User: The target is an anti-sigma factor antagonist from Streptomyces, possibly just one domain of it: MDTGRRRPGRKREDDVNDPHEGHARADEATPRNTRLSICPLTDRAGVEVAGEICLPTHEAWEQALERVAQRQHGAYYFELSALTFIDMAGATALAMTAQGLHGGQRFVLECPPPALRRLLELFWPDLSVIEVAAS

The starting design is a nanobody: QVQLQESGGGLVQAGGSLRLSCAASGTTLSTINMGWYRQAPGKQREWVAGILDTGRTGYADFVKGRFTISRDNAKNTVFLQMNSLKPEDTAVYYCNRLDLTPDGGPDPWGKGTQVTVSS

In silico complex, binder last:
């Protein structure tokens, strides 16, 4: 298993058409690579997560989780069909964030990778604030 | 170079207890996620218990509170305390790095330690 899979340090720089995020592509929650993209969903409270959650992207992932945990009520959706890899630390961060939810907050996972589902089933079997959406 | 050595198996009567050990050299077990697995003759190897680097533990349903995984960082050793043993617990027990990927990763298996539970 090669979690350090070499990705040419590619960042997309389309500075000809710079709609509001203009200067440094700082809206991506990755450490200046394209291995992880987290974007708001358009039809519900939540995010689409694409790419890889691994050591180079842990900080971006954890920052995104902190921002989500500050939301006040109801379901927050993680659309994960484009998440191609998540390591144990990344999956643990999601579970630990969910343990801190209260006041009717919950996470809804759509299309979680098998590894994430397996972690939750094995190590957090009673964590009811995380729901896996019926597929 | 990482090396893992299982020990502590043996023959025990049903209802008895054994404590298995997984000693490591060439790595620090407190920084990695570890698991215990078992394989009975003619069956596939199956996960029994795991301990994350955070200390959180998890167990397969078939152990139902009978087994406890723990780690002693000073000894660089992971343990499996097995209580209330049943004949169906008879198997070779292995420790290895816990891997959540579908294929379980390519880490080599050790020789394991035989546990035999007589009725």
């Amino acid at each position: 298993m090669d979690t350090g899979r070499r990705r040419p340090g590619r960042k997309r720089e389309d500075d000809v058409n710079d709609p509001h995020e203009g200067h440094a592509r700082a809206d991506e929650a990755t450490p200046r690579n394209t291995r992880l993209s987290i974007c708001p969903l358009t039809d519900r409270a939540g995010v689409e997560v694409a790419g890889e959650i691994c050591l180079p992207t842990h900080e971006a992932w954890e920052q995104a989780l902190e921002r989500v945990a500050q939301r006040q009520h109801g379901a927050y959706y993680f659309e994960l069909s484009a998440l191609t890899f998540i390591d144990m630390a990344g999956a643990t961060a999601l579970a630990m964030t969910a343990q801190g939810l209260h006041g009717g907050q919950r996470f809804v996972l759509e299309c979680p990778p098998p590894a994430l589902r397996r972690l939750l089933e094995l190590f957090w079997p009673d964590l009811s604030v995380i729901e896996v959406a019926a597929s | 170079q990482v090396q893992l050595q299982e020990s502590g198996g043996g023959l025990v009567q049903a209802g008895g207890s054994l404590r298995l050990s997984c000693a490591a050299s060439g790595t620090t077990l407190s920084t990695i996620n570890m698991g215990w697995y078992r394989q009975a003759p003619g069956k596939q190897r199956e996960w029994v218990a795991g301990i994350l680097d955070t200390g959180r533990t998890g167990y397969a349903d078939f152990v139902k509170g009978r087994f406890t995984i723990s780690r002693d960082n000073a000894k660089n050793t992971v343990f499996l305390q097995m209580n209330s043993l049943k004949p169906e617990d008879t198997a070779v027990y292995y420790c290895n790095r816990l891997d959540l990927t579908p294929d379980g990763g390519p880490d080599p298996w050790g020789k394991g330690t035989q546990v035999t539970v007589s009725s």

How does it sit?

Reply: All structures and binding outcomes here are computational predictions, not measurements. Numbering runs sequentially along each chain, without an antibody scheme.

The nanobody covers a largely helical, hydrophobic patch. Its CDR1 residue Asn33 meets target Met88, and framework Trp47 meets target Leu122. In CDR2, Leu52 and Arg56 lie against target Phe123 and Trp124, with Arg56 hydrogen-bonding to the Phe123 backbone. In CDR3, Leu98 touches target Met88 and Phe123, while Leu100 touches target Met88, Ala115 and Leu119 and hydrogen-bonds through its backbone to target Arg118.

User: What does the substitution G58D do in CDR2, where the glycine grazes target Leu122 and Phe123?

Reply: The variant ranks far worse and cannot be placed reliably. Aspartate probably brings unwanted bulk and charge against hydrophobic side chains.

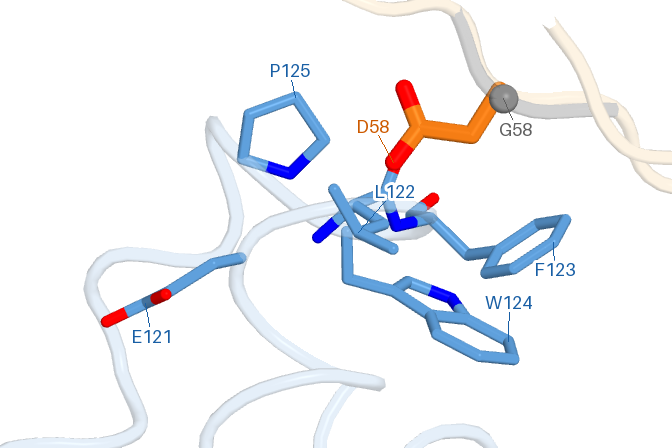
G58D near target Leu122 and Phe123, with the old side chain gray, the new one orange and target residues blue. The close-ups each come from a single predicted structure, whose polar contacts are dashed; the text counts only contacts that most of the models share.

User: And D107L, at a CDR3 aspartate without lasting target contact?

Reply: It is a much poorer predicted binder, with an uncertain placement. Contacts don't explain this; the aspartate may support the loop's shape.

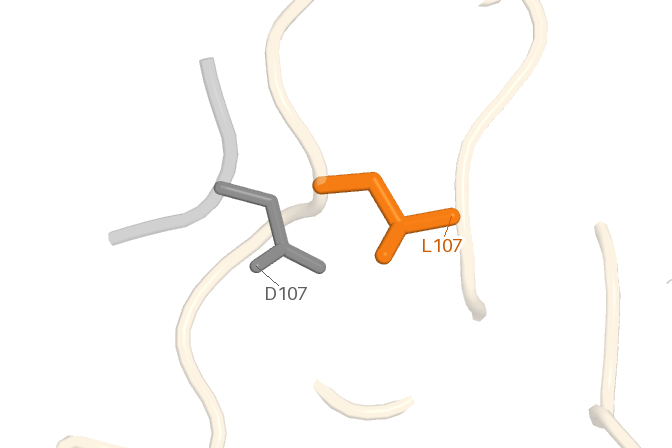
D107L, with no target residue close enough to draw.

User: What about L98F, where the CDR3 leucine touches target Met88 and Phe123?

Reply: This is expected to enhance affinity greatly, and it becomes the working design. Phenylalanine keeps both contacts and adds target Leu122, probably filling the hydrophobic space more completely.

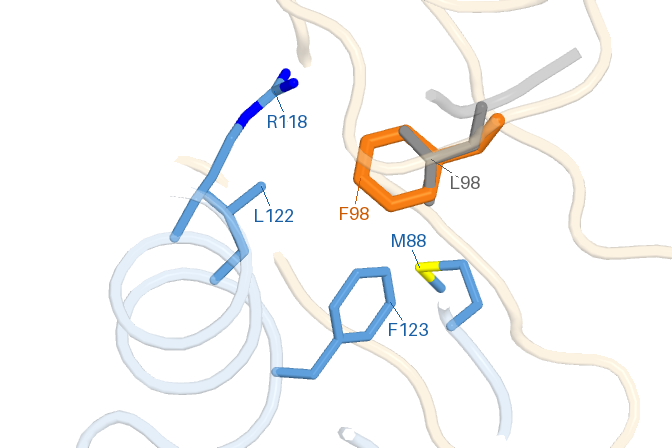
L98F among target Met88, Leu122 and Phe123.

User: How does F98Y fare, given that ring's contacts with target Met88, Leu122 and Phe123?

Reply: It is far inferior by the score, so Phe98 stays. Tyrosine retains target Met88 and Phe123 but loses Leu122. Its hydroxyl likely fits poorly in these nonpolar surroundings.

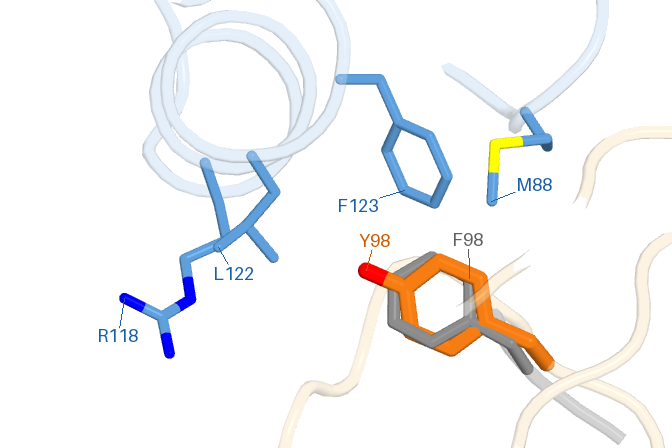
F98Y among target Met88, Leu122 and Phe123.

User: And G50L, at a CDR2 glycine just brushing target Phe123?

Reply: The variant ranks much worse, and no dependable pose emerges. There may be no room for a sizeable side chain, even a hydrophobic one.

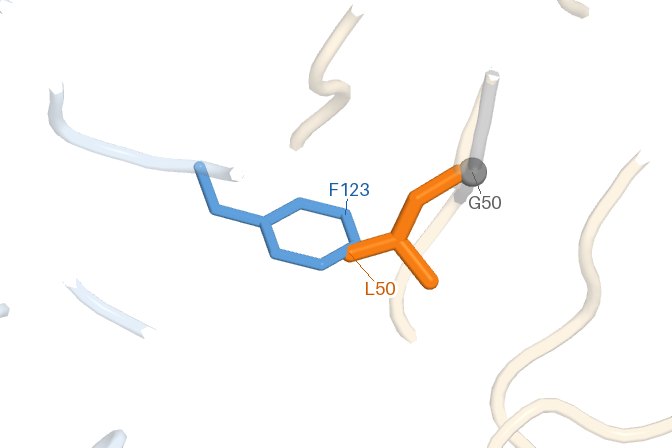
G50L beside target Phe123.

User: What about T54V and P102F together? The CDR2 threonine grazes target Thr92 and Met96, and the CDR3 proline has no stable contact.

Reply: The pair gives a better predicted binder and joins the working design. Val54 settles against target Thr92 and Met96, and Phe102 against target Arg118, Leu122 and Phe123. Binder Leu100 gains target Ile86 and Asp87, while binder Phe98 loses target Leu122. Extra nonpolar packing plausibly helps, but this variant cannot apportion the credit.

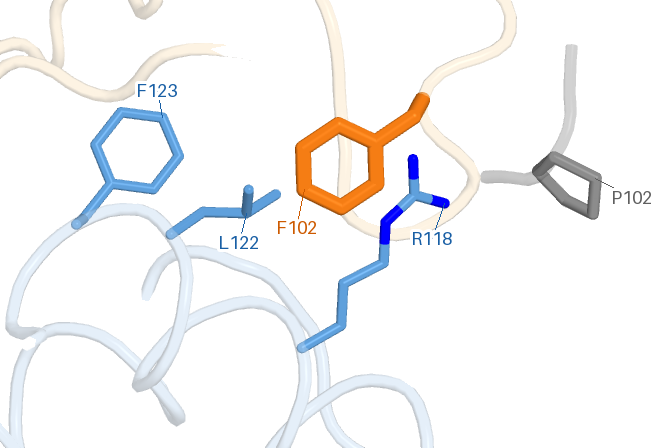
P102F beside target Arg118, Leu122 and Phe123.

User: What does Y59W do, where the CDR2 tyrosine skims target Leu122?

Reply: It ranks about the same and is not kept. Tryptophan also only skims that leucine, so the larger ring apparently adds little.

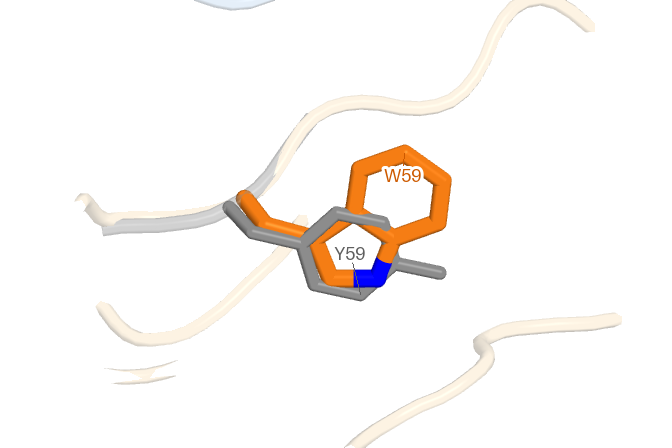
Y59W, with no target residue close enough to draw.

User: And N33F? The CDR1 asparagine now only brushes target Met88.

Reply: It is expected to reduce affinity sharply. The ring reaches target Thr92 and Trp124, but the pose shifts and binder Leu52 loses target Met88. The bulk seems to displace a better arrangement.

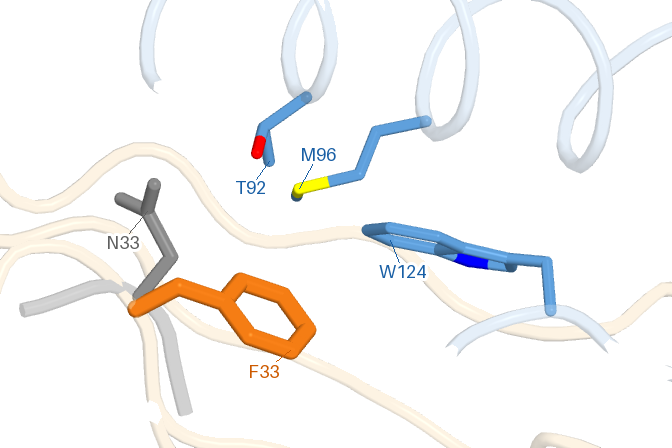
N33F near target Thr92, Met96 and Trp124.

User: What about R56N, where the CDR2 arginine touches target Phe123 and Trp124 and bonds to the Phe123 backbone?

Reply: This variant is superior by the score and becomes the working design. Asparagine preserves those interactions. Binder Phe98 gains target Leu119, while binder Leu100 loses target Asp87 and binder Phe102 loses target Phe123. Contacts don't clearly explain the gain; perhaps a shorter side chain makes the bond while giving up less flexibility.

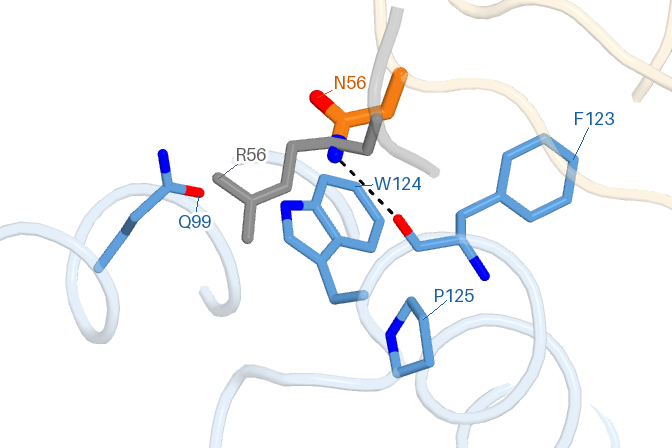
R56N beside target Phe123, Trp124 and Pro125.

User: And D99Y, at a CDR3 aspartate grazing target Met88?

Reply: Predicted affinity is essentially unchanged, so Asp99 stays. Tyrosine makes only glancing contact with target Lys11, Glu13 and Met88, probably too little to matter.

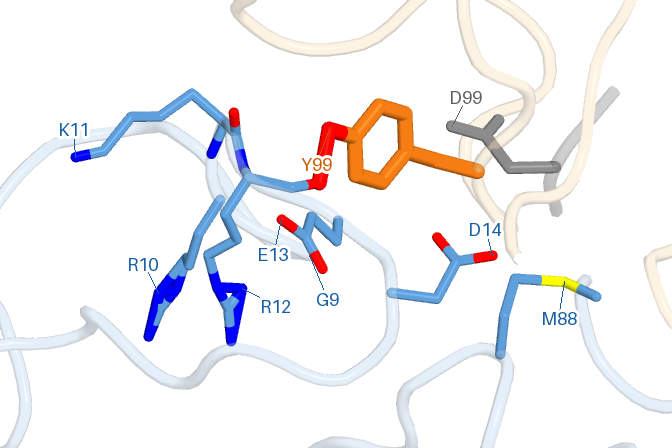
D99Y near target Lys11, Glu13 and Met88.

User: How about I51F, where the CDR2 isoleucine has marginal contact with target Phe123?

Reply: A far poorer predicted binder results, without a trustworthy pose. This position usually faces into the nanobody, so a ring might distort CDR2.

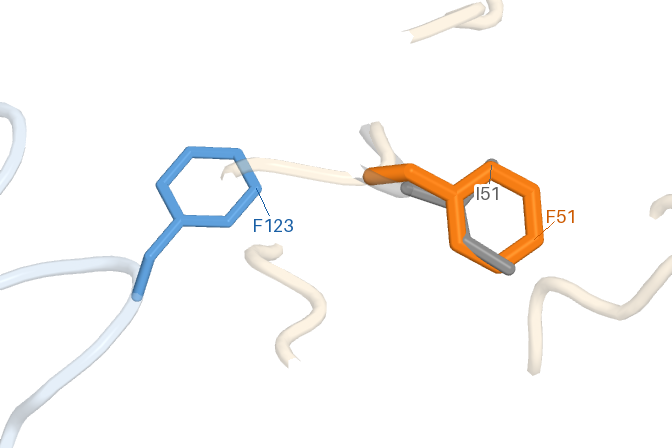
I51F near target Phe123.

User: What happens with L52F and T57Q in CDR2? The leucine touches target Met88, Phe123 and Trp124, and the threonine grazes target Leu122 and Phe123.

Reply: Together they rank far worse, leaving the placement uncertain. Crowding at position 52 is plausible, but either substitution could be responsible.

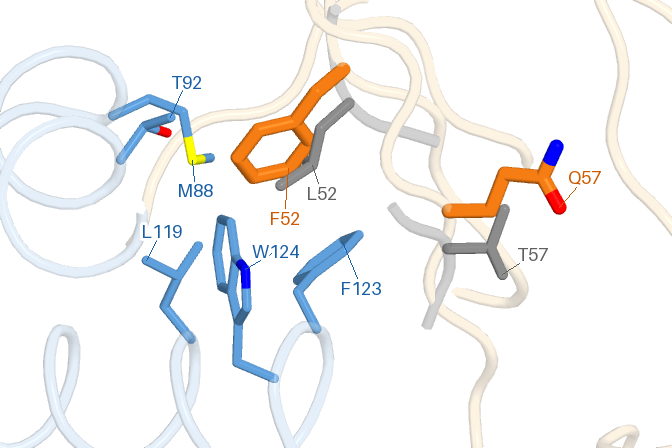
L52F with T57Q, near target Met88, Phe123 and Trp124.

User: And L52Y alone, replacing the same leucine against target Met88, Phe123 and Trp124?

Reply: By the score it is greatly inferior, and it has no reliable pose. Both variants with a ring here suggest a space sized for leucine, though the effect of T57Q remains unknown.

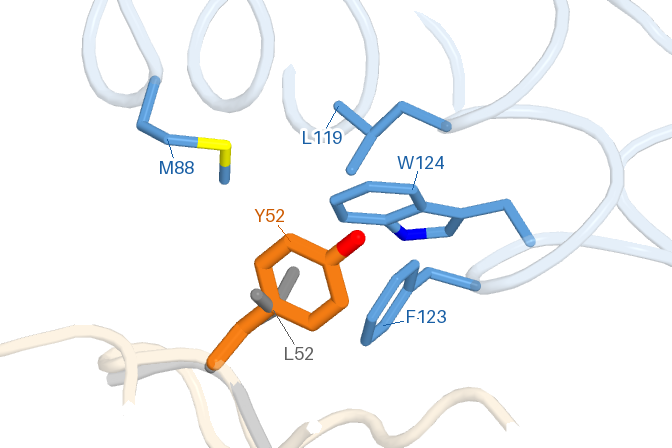
L52Y among target Met88, Phe123 and Trp124.

User: What about G58Y, at the glycine skimming target Leu122 and Phe123?

Reply: The variant ranks much worse and cannot be positioned with confidence. Since aspartate and tyrosine fare alike, lack of space is a likelier cause than charge alone.

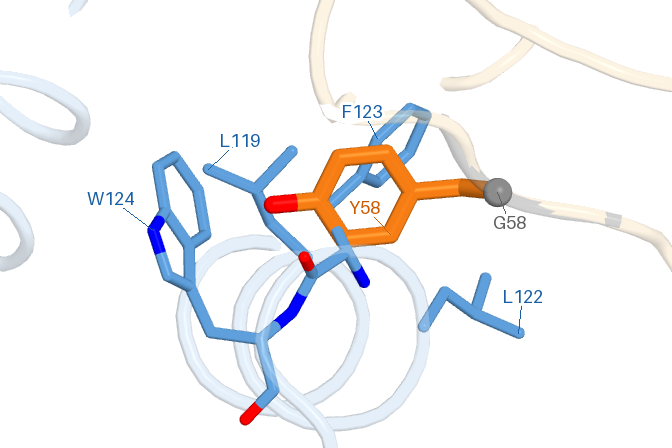
G58Y near target Leu122, Phe123 and Trp124.

User: What does the reversal V54T do, where valine rests against target Thr92 and Met96?

Reply: It is expected to reduce affinity, so Val54 stays. Threonine keeps only target Met96, and binder Asn56 loses its bond to the target Phe123 backbone, although binder Leu100 regains target Asp87. Valine's methyl apparently suits this spot better than a hydroxyl, supporting its contribution to the earlier pair.

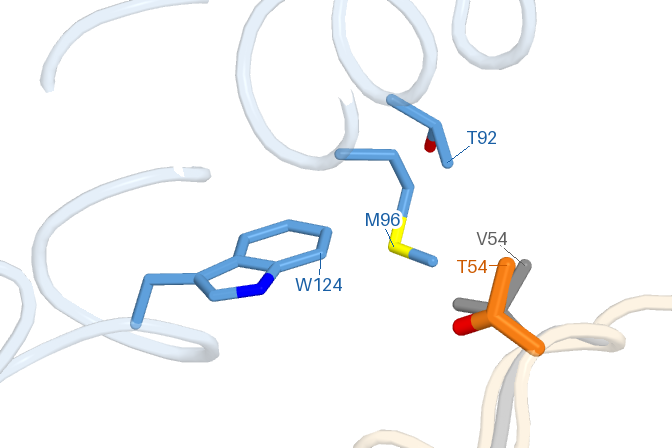
V54T beside target Thr92, Met96 and Trp124.

User: And G50Q, at the glycine brushing target Phe123?

Reply: This is a much poorer predicted binder. The nanobody adopts a different pose, with no consistent target contact for the glutamine. As with leucine, the side chain probably does not fit.

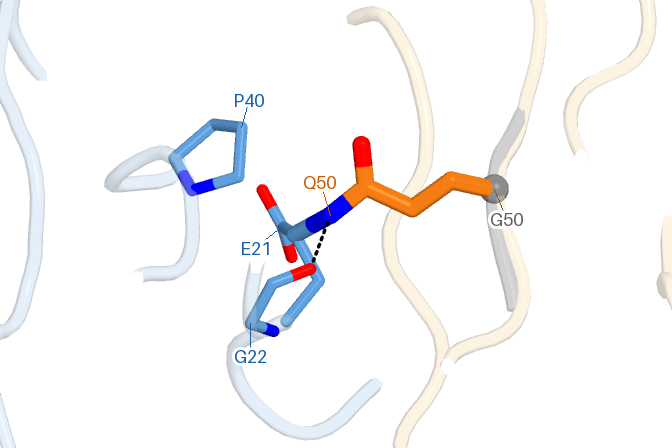
G50Q with target Glu21, Gly22 and Pro40.

User: How does F102E fare, where the CDR3 ring lies against target Arg118 and Leu122?

Reply: It ranks worse, so Phe102 stays. Glutamate touches target Phe85 instead of pairing with Arg118. Binder Asp99 and Thr101 gain contacts around target Asp87 and Met88, but binder Leu52, Phe98 and Leu100 lose target Met88, Leu119 and Ile86, respectively. The ring may help hold CDR3 in place.

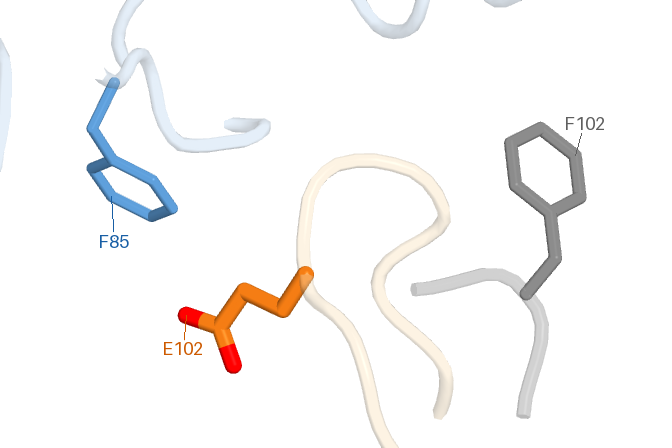
F102E beside target Phe85.

User: And L100S, where the CDR3 leucine touches target Ile86, Met88, Ala115 and Leu119?

Reply: The two designs are about level by the score, so Leu100 remains. Serine hydrogen-bonds to the target Ile86 backbone and touches target Asp87. Binder Asp99 bonds to the target Met88 backbone but approaches the like-charged Asp87. Binder Phe102 takes over target Leu119 from Phe98, and binder Val54 loses target Met96. New polar bonds may offset the lost packing.

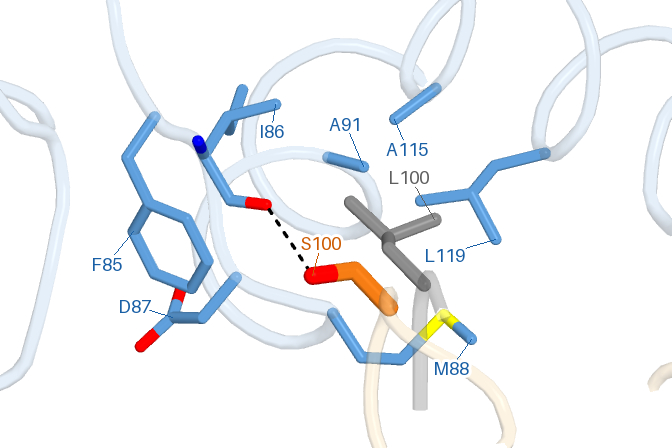
L100S among target Ile86, Asp87, Met88 and Leu119.

User: Which design is best overall, and what does this target want?

Reply: The best carries T54V, R56N, L98F and P102F. It ranks far better than the start and has a confidently modelled interface: QVQLQESGGGLVQAGGSLRLSCAASGTTLSTINMGWYRQAPGKQREWVAGILDVGNTGYADFVKGRFTISRDNAKNTVFLQMNSLKPEDTAVYYCNRFDLTFDGGPDPWGKGTQVTVSS

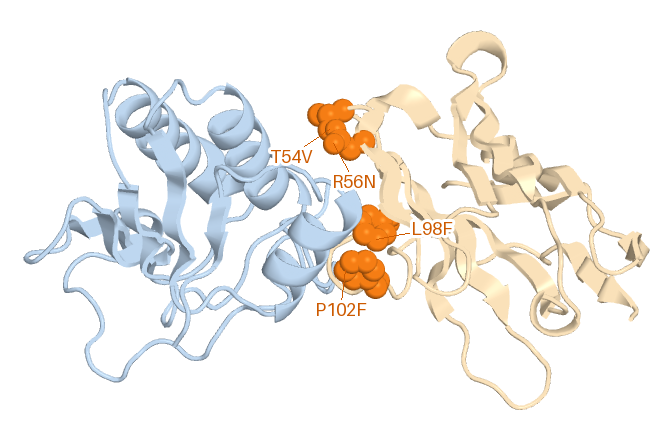
The final complex, with the target pale blue, the binder pale orange and the changed side chains as orange spheres.

The predictions favor closely fitted hydrophobic cover of the target patch around Met88, Leu119, Leu122, Phe123 and Trp124. On the binder, that means phenylalanine at 98, leucine at 52 and the untested Trp47 at the center. At the edges, they favor Val54 against target Thr92 and Met96, Phe102 against target Arg118 and Leu122, and compact Asn56 bonding to the target Phe123 backbone. Binder position 100 accepts either leucine's packing or serine's hydrogen bonding, and the rings tried at 59 and 99 add nothing evident.

They disfavor replacing the binder's Gly50 or Gly58, placing rings at 33, 51 or 52, adding a hydroxyl at 54 or 98, putting glutamate at 102, and exchanging Asp107 for leucine.